Side-chain edits in a minibinder against a Helicobacter NYN domain-containing protein

The target was an NYN domain-containing protein from Helicobacter.

Target sequence: MAKNLALFIDCDRLEAAFMTLIFDYLQNEGYNICVKRAYITKDNLDLWYSQLDRHYFRISIGNSQANNNMRLSVDVSKALYSGNYDSIAIASNYREFGVLASEVRTKGLEALCFYQFSKGNEAFLKRAYNIIYNLEPKNVSEQSSEMTSTGDMLDIFASALEGLDTQTLGEKIGDQTTSAKTTTRKPRATKSTKATSTKATTAKKK

Starting binder sequence: NDNPGLSPGEQREHFIRRVELRRQLRVRFAQNFAAHRAGDPAGFRRTARQMLDIALQIMEVARRKHRRIVALLISIAQQFIQ

Computed backbone of the complex, before any changes:
């Protein structure tokens, strides 16, 4: 039932926010995570450290991304040939790690990939790994490909925050803690969706 | 029901924490938007970093069903920083 898994995270190619989703997936699928290793350069460490520390990762701080590629590859190879694990998971958008995935599969182990759709090549990763899991919500992936302006991203942020707020308010406590959430300085004067009944105004110019 | 490993007291603490963090995030978002409108890149980046910190804290207490939405908030805040 429980599959013994070694997890290797290429932190420089992923956003730290998605690490919780990796654990949610692995727990939901019944994996026993035996190894937790992370590879990171100094520039990104501040973004990742609290989550890596909280989850007891062994952190490898390399001098460069290329150095970390080699460190990860050596460690994955050692884990693969140790005979201790049923599954190898690589969290990275980097297509060149597909070579490692191919070797994992050739040895009869399960190869998993965690990736961000906006940064990875899904078609390539599907061919290289047994299982791939997209860490980005589909609406983020679609919005990233359609929207490039800061104003568009501000509108998406506002919509997502409002969605989160609505569900929190259903628990009957939020009403007392904030009334200043909607100042008139919200993105009303740009391409705000808060101008609700007039939101078709820009669309008329198509 | 969102975090089955928590006691009723811990669930209430997480709920209160989520409400307060979301309020703080809204405040920083309003400041971030204002900095954008004013053409203030330093203020925009500063408030974006504050938004990121708050959103990461929200992830720690978020219900499982909301974690994808919180990940979206974090992803956008990170893009504003670079």
């Amino acid at each position: 039932m429980a599959k013994n898994l070694a997890l290797f995270i290429d932190c420089d190619r992923l956003e730290a926010a998605f690490m919780t989703l990796i654990f949610d997936y692995l727990q939901n699928e019944g994996y026993n995570i035996c190894v937790k290793r992370a590879y990171i350069t100094k520039d990104n460490l501040d973004l990742w450290y609290s989550q890596l520390d909280r989850h007891y990762f062994r952190i490898s701080i390399g001098n460069s991304q290329a150095n970390n590629n080699m460190r990860l590859s050596v460690d994955v190879s050692k884990a693969l040939y140790s005979g201790n694990y049923d599954s190898i998971a690589i969290a990275s958008n980097y297509r060149e790690f597909g070579v490692l995935a191919s070797e994992v599969r050739t040895k009869g182990l399960e190869a998993l990939c965690f990736y961000q759709f906006s940064k990875g090549n899904e078609a390539f990763l599907k061919r290289a790994y047994n299982i791939i899991y997209n860490l980005e919500p589909k609406n983020v992936s679609e919005q990233s490909s359609e929207m490039t302006s800061t104003g568009d991203m501000l509108d998406i942020f506002a919509s997502a925050l409002e969605g989160l707020d609505t569900q929190t308010l259903g628990e009957k406590i939020g009403d007392q803690t904030t009334s200043a959430k909607t100042t008139t300085r919200k993105p009303r004067a740009t391409k705000s969706t808060k101008a609700t009944s007039t939101k078709a105004t820009t669309a008329k110019k198509k | 029901n969102d975090n089955p490993g928590l006691s009723p007291g811990e669930q209430r603490e997480h709920f209160i924490r989520r409400v307060e963090l979301r309020r703080q995030l809204r405040v920083r978002f309003a400041q971030n938007f204002a900095a954008h409108r004013a053409g203030d890149p330093a203020g925009f980046r500063r408030t974006a970093r504050q938004m990121l910190d708050i959103a990461l804290q929200i992830m720690e207490v978020a219900r499982r069903k909301h974690r994808r939405i919180v990940a979206l908030l974090i992803s956008i805040a990170q893009q504003f920083i670079q």

All structures and binding effects described here were inferred by computation, not observed in experiments.

The first design carried I58→M/L73→R. Binder I58, in helix 2, had no consistent partner on the target, while L73, in helix 3, lay against target F157, A160 and L161. The pair was predicted to be very harmful, and the starting sequence was kept. The variant could not be placed reliably on the target. A charge forced into a hydrophobic patch was the likeliest cause, although the two edits were not separated.

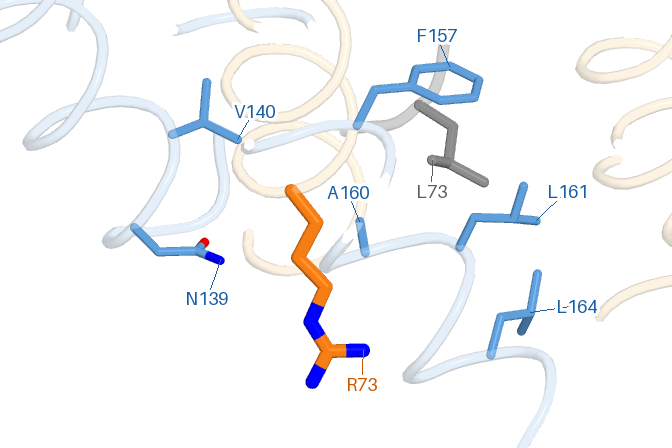
L73→R overlaid on the earlier pose near target F157, A160 and L161, with the old side chain gray, the new one orange and target residues blue. Only one of the repeated predictions is pictured each time, with dashes for its possible hydrogen bonds; the text follows the consensus of the predictions, so the two can differ.

In M59→A/R68→Y, the binder gave up a helix 2 methionine that touched target T20 and a helix 3 arginine that rested on target L21 and P137 and hydrogen-bonded to Y133 and the E136 backbone. The change was predicted to be harmless but no improvement, and was dropped. The binder settled differently, with A59 making no lasting contact, Y68 meeting target E15 and K119, and salt bridges to target D24 and E171 gone. New contacts may have offset the losses.

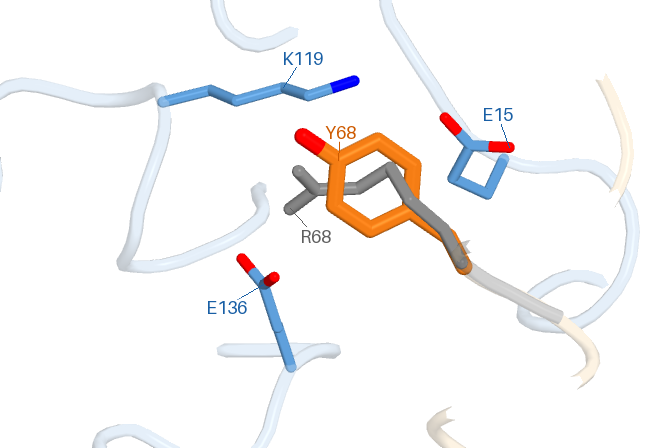
R68→Y near target E15, K119 and E136, with the old binder overlaid on the new pose.

K65→R/R68→K exchanged two basic residues in helix 3, where K65 only grazed target Q167 and R68 reached the target's Y133 to P137 stretch. Although both charges were preserved, the prediction was that this would be very harmful. No dependable binding mode emerged. Lysine may have been a poor hydrogen-bonding substitute at 68, but tyrosine had been tolerated there, and the edit at 65 could have contributed.

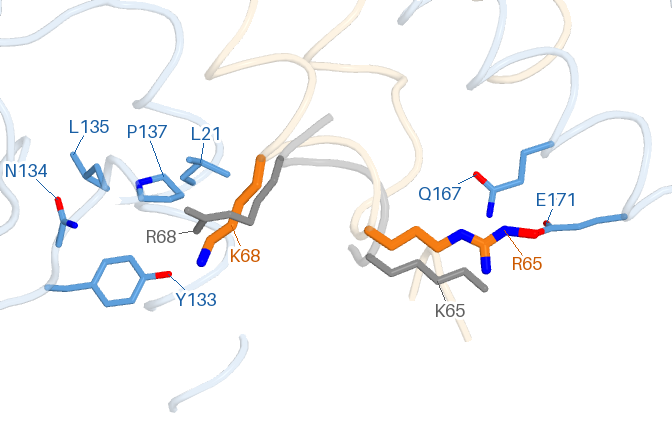
K65→R and R68→K with target L21, Y133, P137 and Q167.

Q79→K replaced a helix 3 glutamine that lay on target M153. It came out as neutral in the prediction and was not kept. The lysine formed a salt bridge with target E15, but the binder moved, its R26 losing target D165 and its F29 losing target F157 and A158. Those losses may have cancelled the gain.

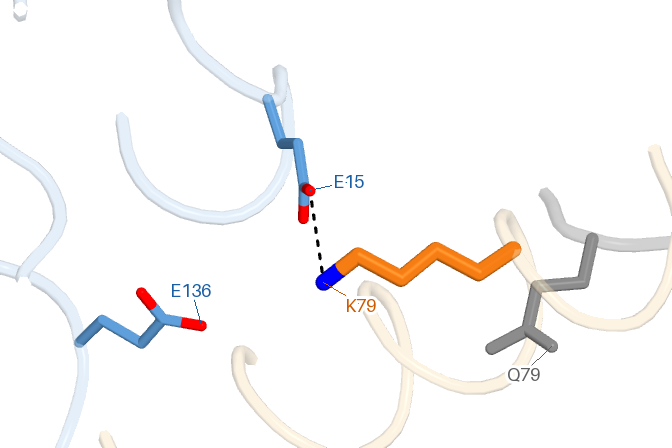
Q79→K near target E15 and E136, with the old binder overlaid on the new pose.

Two helix 1 residues changed in R18→L/F29→R. R18 had formed a salt bridge with target E171, and F29 had covered target L154, F157 and A158. This design was predicted to be harmful, and its position on the target became uncertain. Trading an aromatic ring for a charge against nonpolar residues probably hurt, though the lost ion pair could also have mattered.

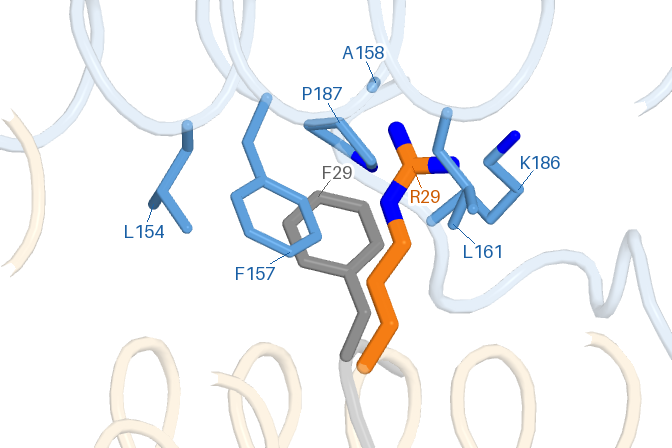
F29→R overlaid on the earlier pose near target L154, F157 and A158.

V19→L/R64→K altered two peripheral residues, V19 in helix 1 brushing target T168 and R64 in helix 3 brushing target D24. Together they were predicted to be harmful. The complex was no longer well defined, and such faint original contacts did not explain why.

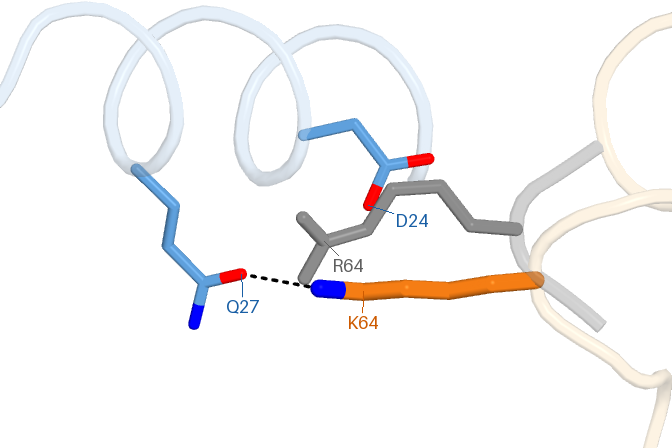
R64→K beside target D24 and Q27.

L25→W enlarged a helix 1 leucine seated against target F157 and L161. The predicted effect was harmful, with no convincing arrangement of the two chains. Tryptophan is also hydrophobic, so the trouble was presumably shape: its broad, rigid ring may not have fitted the space that leucine filled.

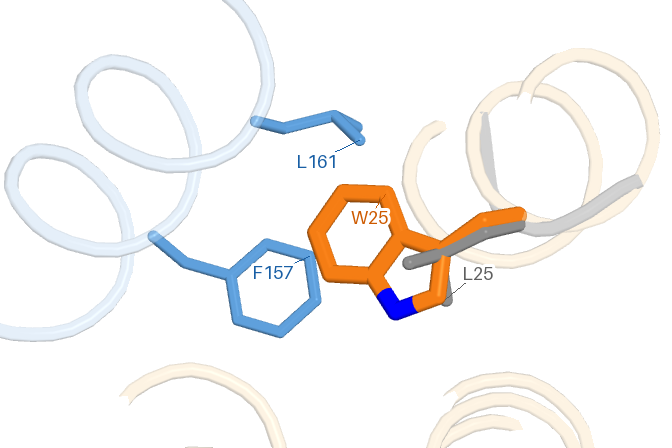
L25→W overlaid on the earlier pose beside target F157 and L161.

I76→V removed one carbon from a helix 3 residue nestled among target M153, I156 and F157. This too was predicted to be harmful, and the binder had no clear placement. Valine kept the branching and nonpolar character, which suggested that isoleucine's extra reach was needed to fill the site.

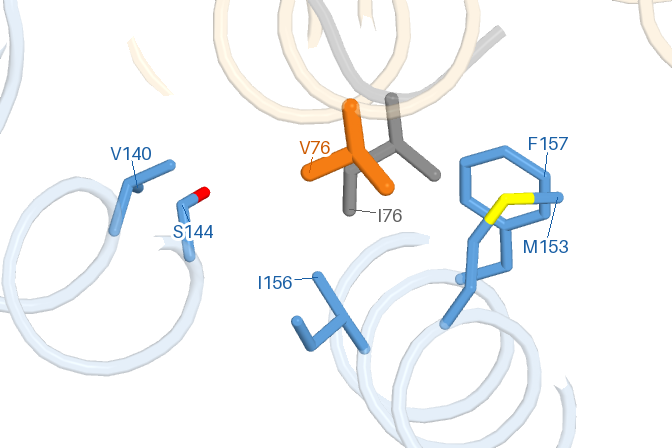
I76→V among target M153, I156 and F157.

In helix 2, M59→F/E60→P replaced the methionine on target T20 and a glutamate paired with target R54. The combination was predicted to be very harmful and yielded no trustworthy complex. Proline was the natural suspect, since it removes the charge and disrupts helical hydrogen bonding, but the bulkier phenylalanine could not be excluded.

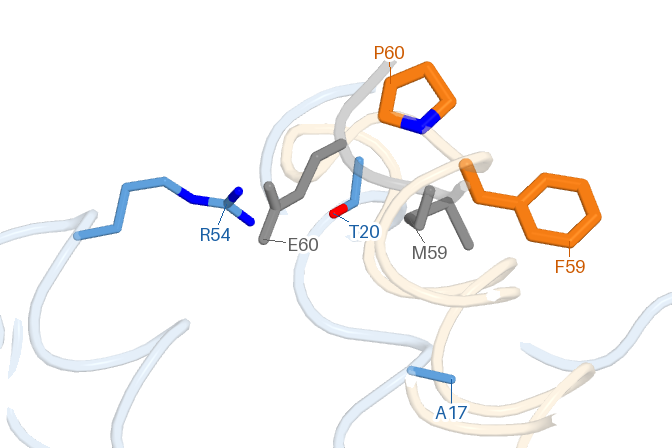
M59→F/E60→P overlaid on the earlier pose near target A17, T20 and R54.

L73→Y returned, as a single edit, to the leucine facing target F157, A160 and L161. It was predicted to be very harmful, so the starting sequence remained the best design so far. Again no reliable binding mode was found. Read alongside the arginine variant, this suggested a snug nonpolar site with little room for a larger side chain bearing a polar tip.

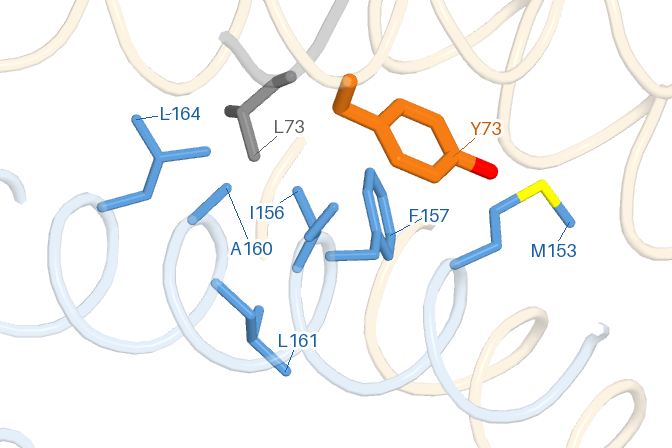
L73→Y with target F157, A160, L161 and L164.

F15→A/Q79→K trimmed a helix 1 phenylalanine that skimmed target T168 and K172, and again replaced the glutamine on target M153. The pair was predicted to be helpful and became the best design so far. A15 had no persistent contact, K79 lay along target M153, and binder I69 picked up target L164. Since Q79→K alone had made no difference, the benefit seemed to require removing the ring, either for its own sake or in combination with the lysine.

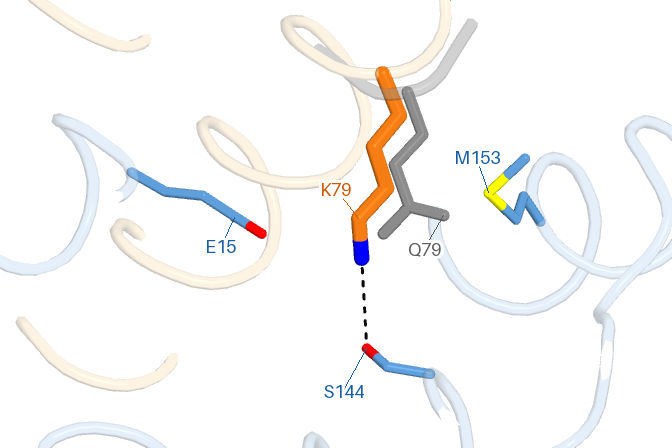
Q79→K with target E15, S144 and M153.

On that background, Q78→V changed a helix 3 glutamine in marginal contact with target A17 and L47. The edit was predicted to be harmful. Valine found no stable partner, and although binder F29 gained target L161, L25 lost target F157 and I76 lost target M153. Valine's low helix propensity may have disturbed the neighbouring packing.

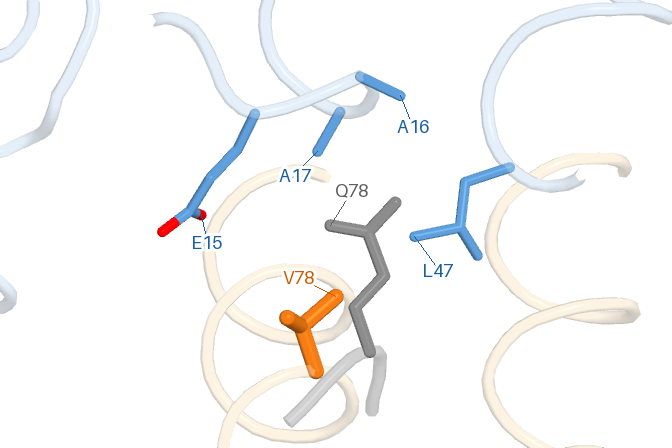
Q78→V near target A17 and L47.

R68→Q shortened and neutralized the arginine, which in this background rested on target L21 and P137. Predicted to be harmless but without benefit, it was not adopted. Glutamine kept both contacts and hydrogen-bonded to the backbone of target L135, while binder I69 lost target L164. A positive charge at 68 appeared dispensable.

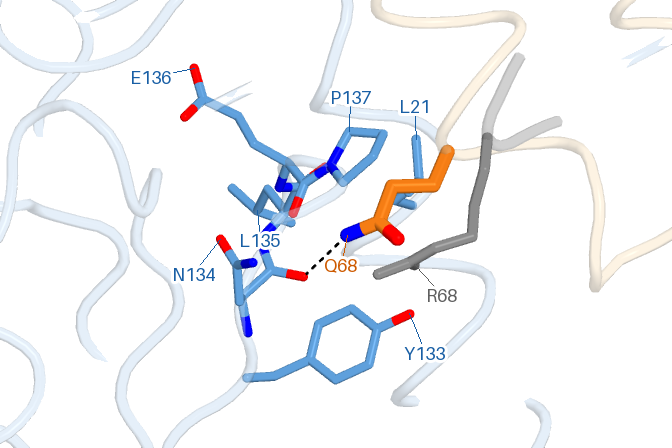
R68→Q with target L21, L135 and P137.

F80→L put a smaller hydrophobic residue near the end of helix 3, where phenylalanine had contacted target M153 and L154. It was predicted to be very helpful and was carried forward with A15 and K79. Leucine touched the same two residues, so the contacts alone did not account for the gain. A more compact, flexible side chain may simply have fitted that surface better.

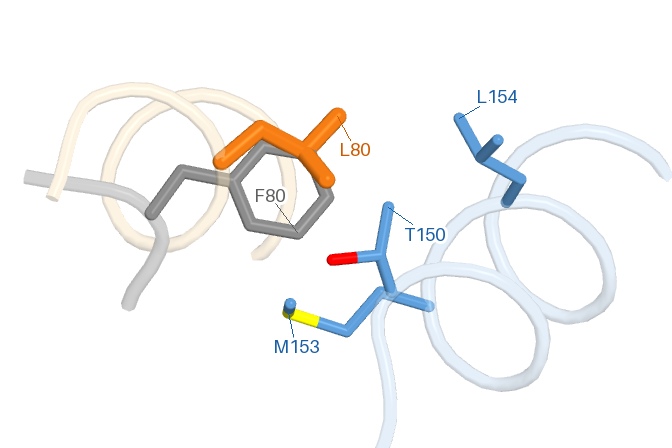
F80→L beside target T150, M153 and L154.

Next came R68→Q/K79→A. In the best design so far, R68 lay against target L21, E136 and P137 and hydrogen-bonded to Y133 and the backbone of N134 and E136, while K79 touched target M153 and formed a salt bridge with E15. The double edit was predicted to be very harmful. Q68 retained the packing and bonded to the backbone of target L135 and E136, but A79 lost the salt bridge and hardly reached M153. With R68→Q harmless earlier, suspicion fell on the alanine.

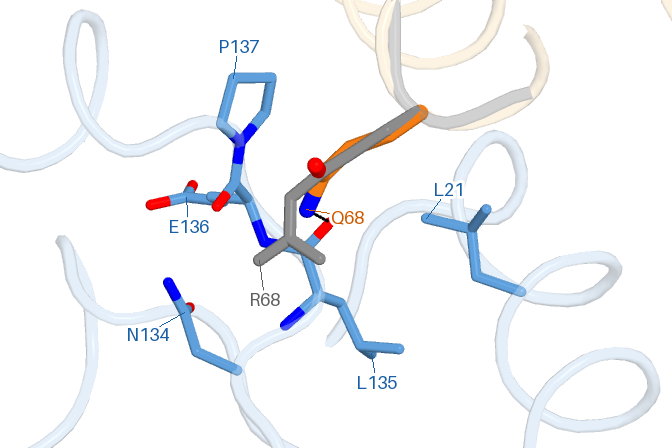
R68→Q near target L21, L135, E136 and P137, with the old binder overlaid on the new pose.

K79→Q restored the original glutamine in place of the lysine that spanned target E15 and M153. On its own, this was predicted to be very harmful. Glutamine still touched M153 but made no salt bridge, pointing to the charge as the useful feature. The same two residues had been interchangeable in the starting binder, so the value of lysine apparently depended on the other edits.

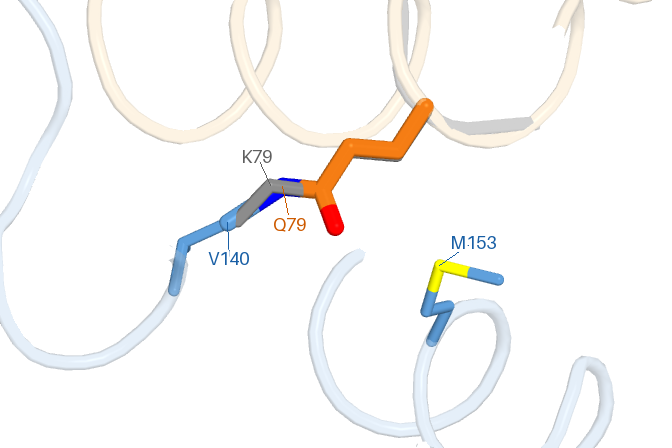
K79→Q near target V140 and M153, with the old binder overlaid on the new pose.

R67→S removed a helix 3 arginine that leaned on target D24 and paired with its charge. The prediction marked it as very harmful. Serine scarcely reached target L21 and D24, the binder repositioned, and its R68 lost a hydrogen bond to the target N134 backbone. The long basic side chain probably anchored this edge, though its salt bridge had vanished without net cost in the M59→A/R68→Y design.

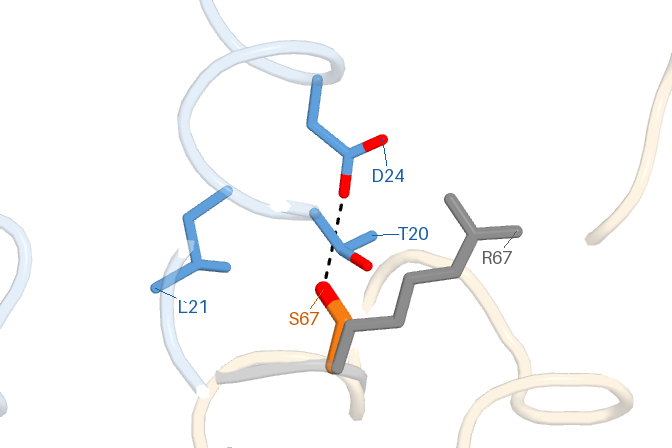
R67→S with target T20, L21 and D24.

R68→Q was then made alone on the binder carrying A15, K79 and L80, replacing the arginine that touched target L21 and bonded to Y133, N134 and E136. Here it was predicted to be helpful, and it was kept. Glutamine fitted against target L21, L135, E136 and P137 and hydrogen-bonded to the L135 backbone. The shorter amide may have suited this loop better once L80 was present, though the contacts did not show why the same edit had been neutral before.

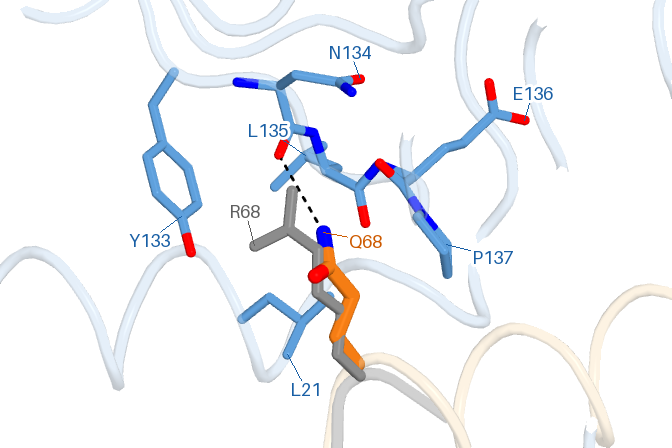
R68→Q with target L21 and the stretch from Y133 to P137.

That design, F15→A/R68→Q/Q79→K/F80→L, was the best overall, predicted to be far better than the start and to have a well-defined interface.

Final binder sequence: NDNPGLSPGEQREHAIRRVELRRQLRVRFAQNFAAHRAGDPAGFRRTARQMLDIALQIMEVARRKHRQIVALLISIAQKLIQ

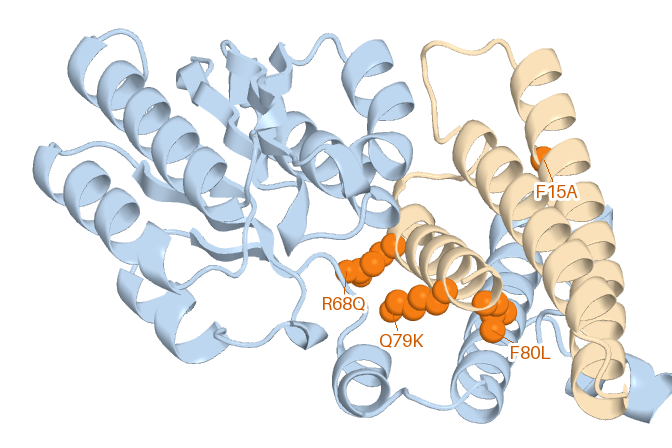
The whole final complex, with the target pale blue, the binder pale orange and side chains that differ from the start as orange spheres.

The predictions favored a binder that covered the nonpolar face of the target helix from M153 to L164 with closely fitted hydrophobic side chains. Binder L25 and F29 in helix 1 and L73, I76 and L80 in helix 3 carried much of that surface. Size mattered in both directions: leucine was preferred to an aromatic residue at 25, 73 and 80, while isoleucine was preferred to the smaller valine at 76.

Around that core, the predictions favored long basic side chains facing the target's acids, with binder R67 at target D24 and, in the later designs, K79 at target E15. Binder R22 and R26 also paired with target D165 but were never varied. Glutamine at 68 suited the target's L135 to P137 loop once L80 was in place, and alanine at 15 was favored together with K79. The changes to avoid were bulkier residues in the core, loss of the charge at 67 or 79, and valine at 78. On the weaker evidence of paired edits, so were arginine at 29 or 73, proline at 60, and the conservative-looking K65→R/R68→K and V19→L/R64→K.